Mutations in a minibinder against a DUF551 domain-containing protein

A proline in a loop toward the C-terminal end of the target, a DUF551 domain-containing protein, sits against the first helix of an 86-residue minibinder. Around it lie hydrophobic strand residues and a partly charged tail. Every structure here is computed, and every effect comes from comparing predicted interfaces rather than from measurement.

Target sequence: MKWNKFALRKTDEEEKQYFGTDEIWSEPVPDSEEMVLVSDGVTIWLDEWYSDTDGANLMDSDALGLYWMPLPELPKEVNNDSEV

Starting binder sequence: MVPKPETAEQLEAQRIYMLEGAEEVMLILEEEVHEMSSDEEEAQRQIAHLRYQLYRLILRRFAEFVARNAETRRRYEEELARRRAQ

The first mutant carries F65Q and plausibly binds the target worse than the starting design. Binder F65, on helix 2, rests against target E77, and with glutamine there the complex cannot be placed with confidence. The ring may cover the aliphatic part of the glutamate better than a polar amide can. F65 stays.

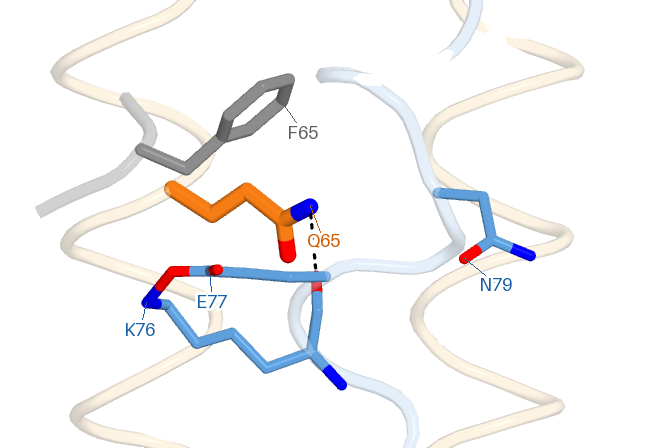
F65Q beside target K76, E77 and N79, with the old side chain in gray, the new one in orange and target residues in blue. In every panel, a dashed line is a polar contact in that particular model; the discussion ignores those that don't recur across predictions.

With L29F in place, predicted binding is weaker than for the starting design. Binder L29, on helix 1, fits against target L37 and P72, while the mutant has no reliable bound arrangement. Phenylalanine is also hydrophobic, so the likely trouble is the size or shape of its ring. The mutation is dropped.

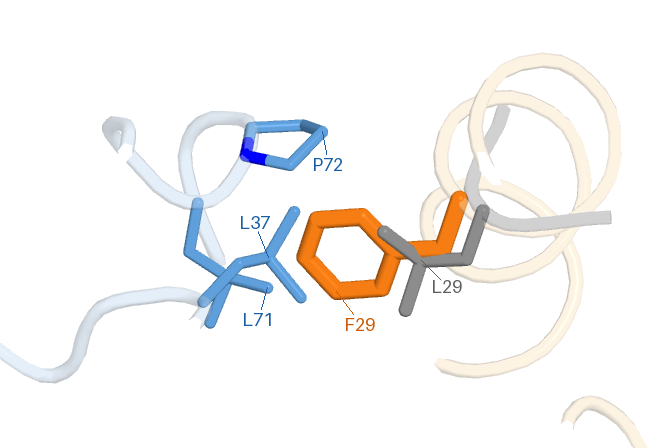
L29F laid onto the earlier design's pose, with target L37, L71 and P72.

According to the prediction, E6F makes the binder worse at holding the target. Binder E6 lies in the loop before helix 1 and only grazes target N80. The mutant's placement is uncertain, and so faint a starting contact does not explain the loss. E6 stays.

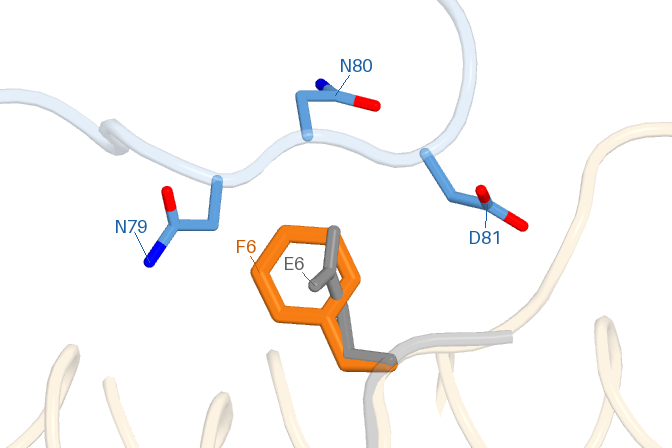
E6F laid onto the earlier design's pose, with target N79, N80 and D81.

Mutant L29M is likely a looser binder than the starting design, which remains the best design so far. Where leucine meets target L37 and P72, methionine yields no trustworthy model of the complex. With both a ring and a flexible, unbranched chain faring worse, this spot seems to prefer the compact, branched shape of leucine.

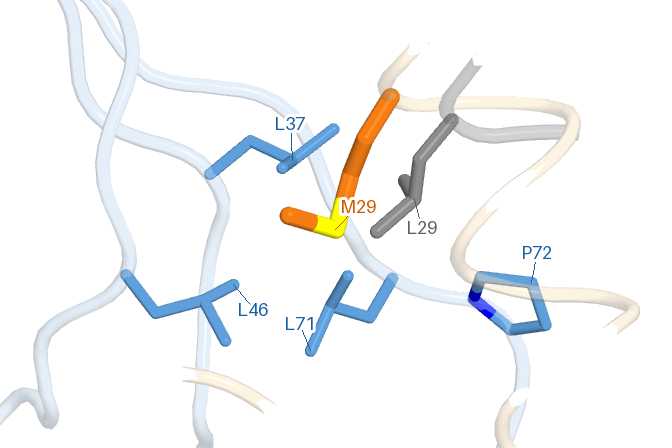
L29M with target L37, L46, L71 and P72.

Under G21L and E32I together, interaction with the target is predicted to be favored. Both positions are on helix 1. Binder G21 hardly reaches target P75, whereas leucine packs against it. Binder E32 only brushes target M1 and I44, whereas isoleucine settles onto both, replacing a charge beside two nonpolar side chains. Elsewhere, binder V33 gains contact with target I44, binder Q14 loses its packing on target E77 and its hydrogen bond to the V78 backbone, and binder I58 eases off target L74. Added hydrophobic contact may outweigh these losses, though this mutant cannot separate the two mutations. Both are carried forward.

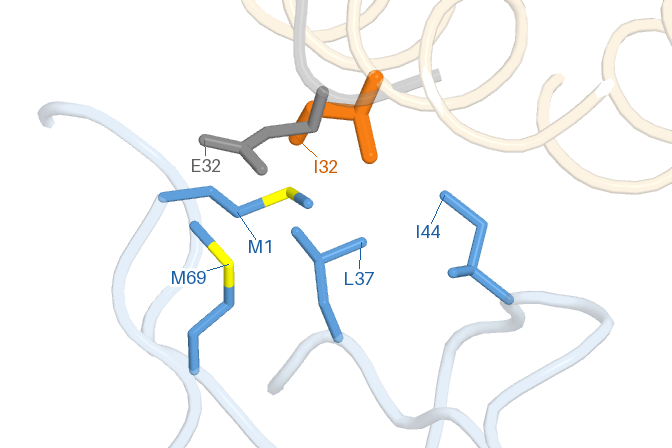
E32I with target M1, L37, I44 and M69.

The M1S mutant shows improved binding in the prediction. This is the binder's own first residue, in a loop, and neither methionine nor serine keeps a steady contact with the target. The contacts do not explain the gain. M1S joins the best design so far.

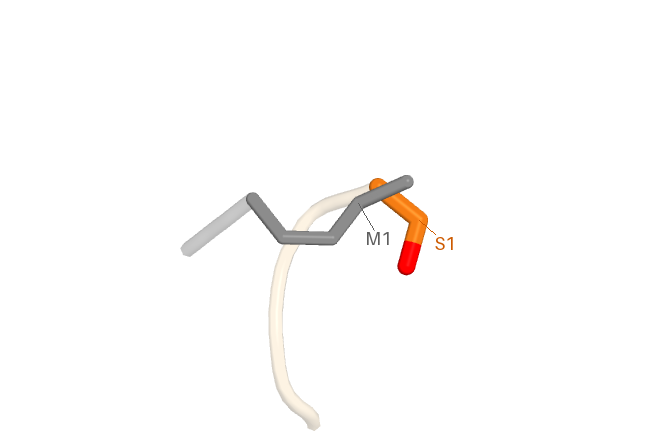
M1S on the binder, with no target residue close enough to be drawn.

With Y17N and Q46W in place, the binder plausibly binds the target far worse. In the best design so far, Y17 on helix 1 has no persistent contact, while Q46 on helix 2 lies against target T43 and hydrogen-bonds to the backbone of target I44. The mutant cannot be positioned reliably. A bulky indole is probably a poor substitute for an amide that engages the target's backbone, but Y17N may share the blame. Neither is kept.

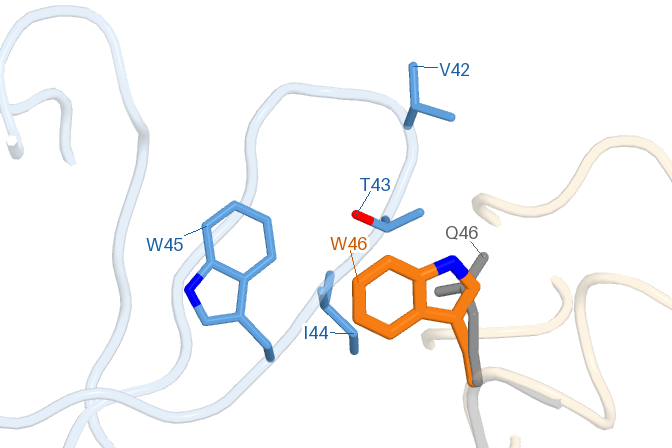
Q46W laid onto the earlier design's pose, with target V42, T43, I44 and W45.

With S37V, computed binding is stronger than for the best design so far. Binder S37, in the loop between helices 1 and 2, makes no lasting contact, and valine just reaches target V42. Binder V33 meanwhile loses its packing on target I44. A nonpolar neighbor may suit the target's valine, although such a light touch is a thin explanation. S37V is carried forward.

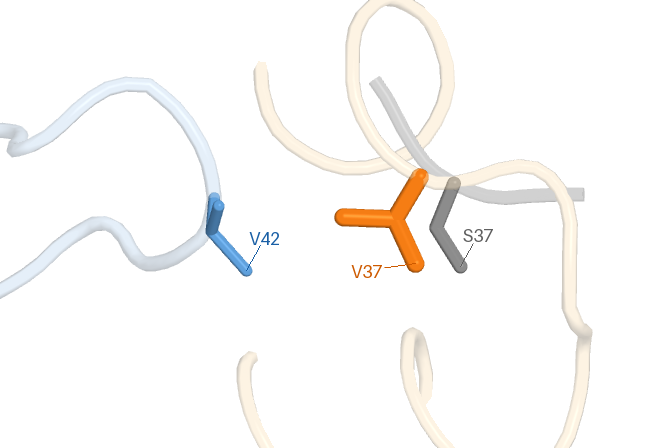
S37V near target V42, with the old binder laid onto the new pose.

According to the prediction, I58T makes the binder no better or worse at holding the target. At this stage binder I58, on helix 2, only skims target L74, and threonine has no stable contact. At the binder's N-terminus, S1 gains packing and a hydrogen bond with target E83, and binder V2 forms a backbone hydrogen bond with target V84. Either the lost contact matters little or the new ones offset it. I58 stays.

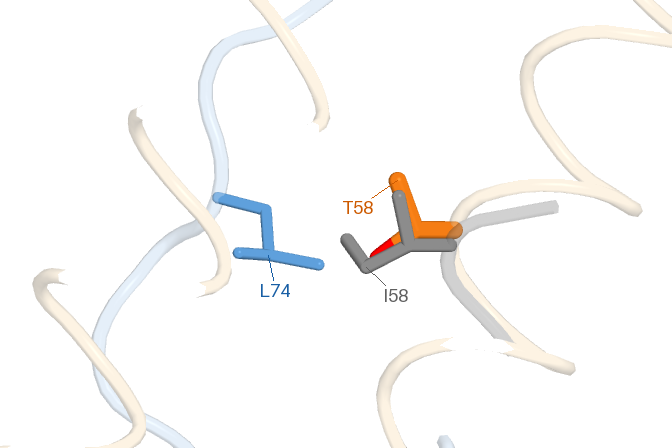
I58T with target L74.

The mutant carrying L21G and T72Q is likely a tighter binder than the best design so far. Returning binder position 21 to glycine gives up packing on target L74 and P75, leaving only a faint contact with the proline. Binder position 72, on helix 2, has no steady partner as either residue. Binder I58 gains packing on target P75, and binder R60 loses its salt bridge to target E48. Removing the leucine might let the target's loop settle differently, but the contacts offer no clear cause and neither mutation is tested alone. Both are carried forward.

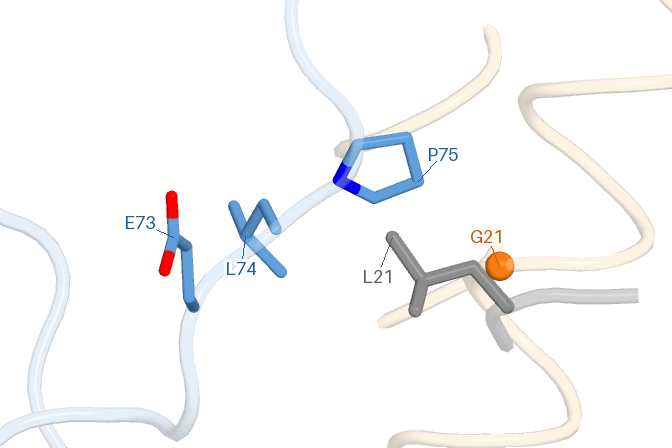
L21G with target E73, L74 and P75.

Under I28T, interaction with the target is expected to be about unchanged. Binder I28, on helix 1, leans on target P72, and threonine does the same. Both side chains branch at the beta carbon, which may be enough to preserve this contact despite the added hydroxyl. The best design so far keeps I28.

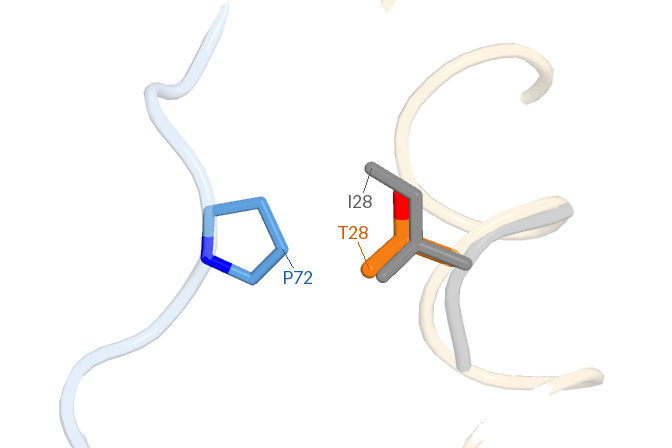
I28T with target P72.

The R68S mutant shows essentially unchanged binding in the model. Binder R68, on helix 2, forms a salt bridge with target E77 that serine cannot make, while binder Y17 picks up contact with target V78. The charge pair may be worth little, as is common when water competes for it, or the new packing may compensate. R68 stays.

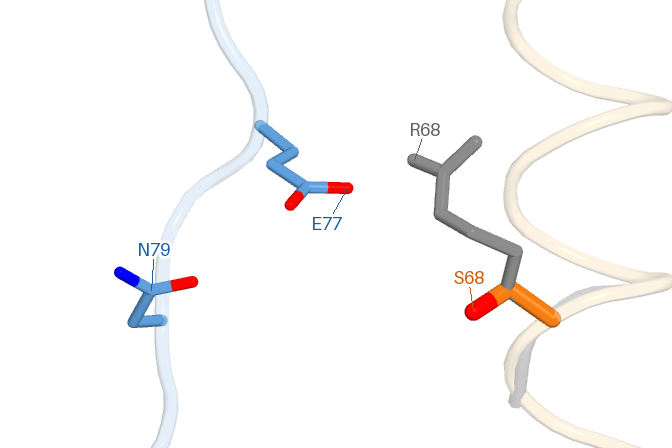
R68S with target E77 and N79.

With Q46L and R61I in place, both on helix 2, the binder plausibly binds the target far worse. Binder Q46 hydrogen-bonds to the backbone of target V42 and I44 and rests on T43. Leucine has no polar side-chain group for those bonds and only grazes target T43 and I44. Binder R61 lightly touches target L74 and E77, and isoleucine retains just the touch on L74. Binder M36 also loses its packing on target W3 and G41. The missing hydrogen bonds are the likeliest cause, though the two mutations come together. Both are dropped.

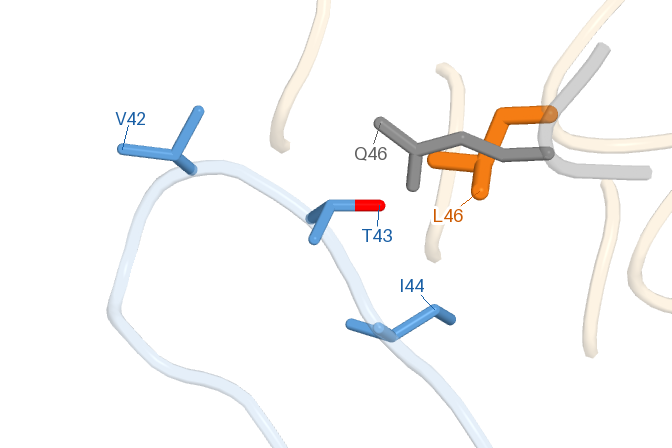
Q46L with target V42, T43 and I44.

With R61L alone, predicted binding is about the same as for the best design so far. Leucine keeps the arginine's marginal contact with target L74 but not that with E77. Binder Y17 gains packing on target V78, binder R60 regains its salt bridge with target E48, and binder I58 loses packing on target L74. Tolerance at position 61 points toward Q46L as the problem in the previous mutant, although leucine is not an exact stand-in for isoleucine. R61 stays.

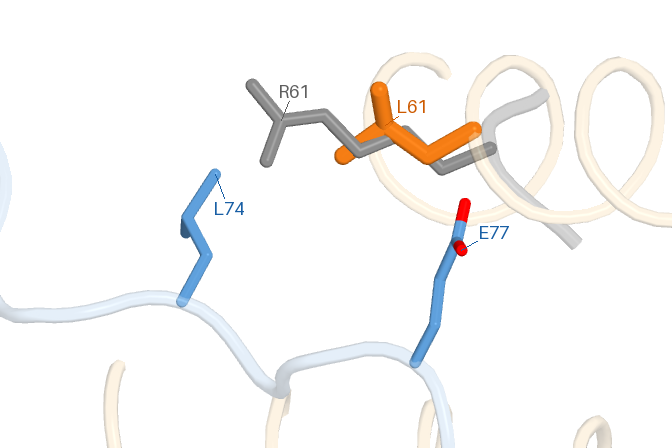
R61L with target L74 and E77.

According to the prediction, Q14V and V25I together make the binder worse at holding the target. On helix 1, binder Q14 hydrogen-bonds to the backbone of target K76 and lies against V78, and the shorter, nonpolar valine does neither. Isoleucine at binder position 25 keeps the contact with target P72 and adds target L74, which binder I58 lets go. The loss could reflect the missing hydrogen bond, crowding near the target's loop, or both. Neither mutation is kept.

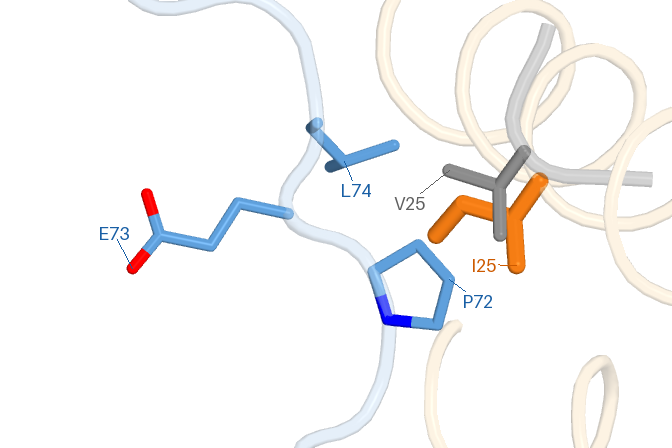
V25I with target P72, E73 and L74.

The mutant carrying I32T and M36N is likely a looser binder than the best design so far. Near the end of helix 1, binder I32 packs against target M1, and binder M36 spreads across target W3, G41, V42 and I44. Threonine makes only glancing contact with target W3, I44 and M69, and asparagine holds on to I44 alone. Binder V25 gains contact with target L74. The smaller, more polar pair probably covers this hydrophobic patch less well, though their separate shares are unknown. Both are dropped.

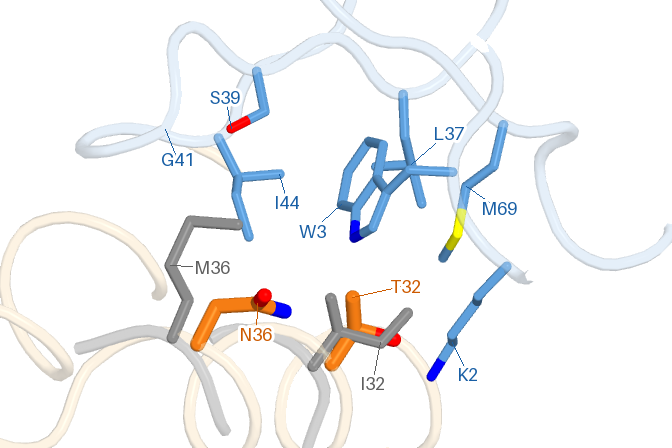
M36N and I32T with target K2, W3, L37, S39, G41, I44 and M69.

Under V25A, interaction with the target is predicted to be roughly unaffected. Alanine on helix 1 still reaches target P72, as valine does. The contacts of helix 2 shift: binder L54 takes over from L57 against target L74, and binder I58 loses target P75. A small nonpolar side chain appears sufficient here. V25 stays.

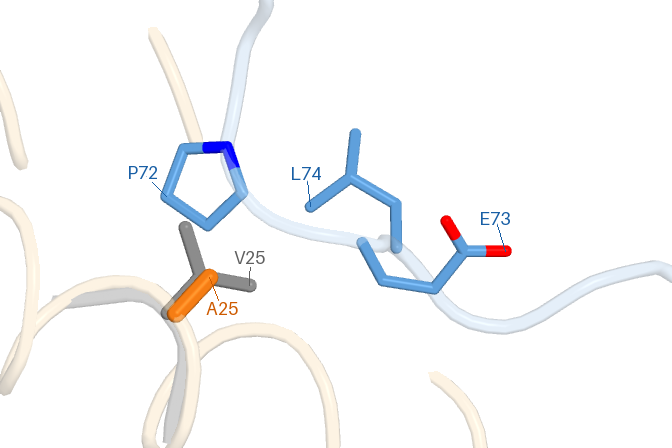
V25A with target P72, E73 and L74.

The best design overall carries M1S, E32I, S37V and T72Q, with position 21 back at its starting glycine. Its modelled interface is confident, and its predicted binding is far better than that of the starting design.

Final binder sequence: SVPKPETAEQLEAQRIYMLEGAEEVMLILEEIVHEMVSDEEEAQRQIAHLRYQLYRLILRRFAEFVARNAEQRRRYEEELARRRAQ

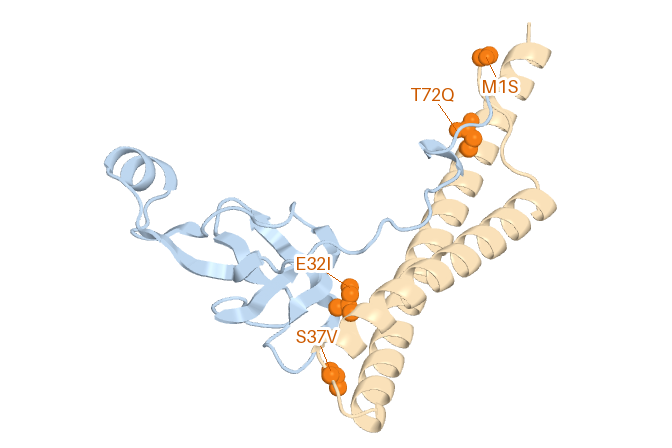
The whole final complex, with the target in pale blue, the binder in pale orange and the side chains that differ from the start as orange spheres.

For this target, the predictions favor hydrophobic packing from two helices, combined with glutamines that hydrogen-bond to the target's backbone. On helix 1, they prefer leucine at binder position 29, against target L37 and P72, over phenylalanine or methionine. They also favor sizeable nonpolar side chains at positions 32 and 36, judged as a pair, over the patch around target M1, W3 and I44. On helix 2, they favor phenylalanine over glutamine at position 65, beside target E77. Binder Q46 bonds to the backbone of target V42 and I44, and binder Q14 to that of target K76. Both look worth keeping, Q46 especially, though each is only changed alongside another residue. Binder M18, L50, Q53 and L57 also line the modelled interface but are untested.

Binder positions 25, 28, 58, 61 and 68 each accept a substitution with little predicted effect, so a visible contact, even a salt bridge, need not be essential. What the predictions disfavor is reshaping the binder's L29, putting phenylalanine at loop position 6, making positions 32 and 36 or position 65 polar, and combinations that trade a backbone-bonding glutamine for a hydrophobic side chain.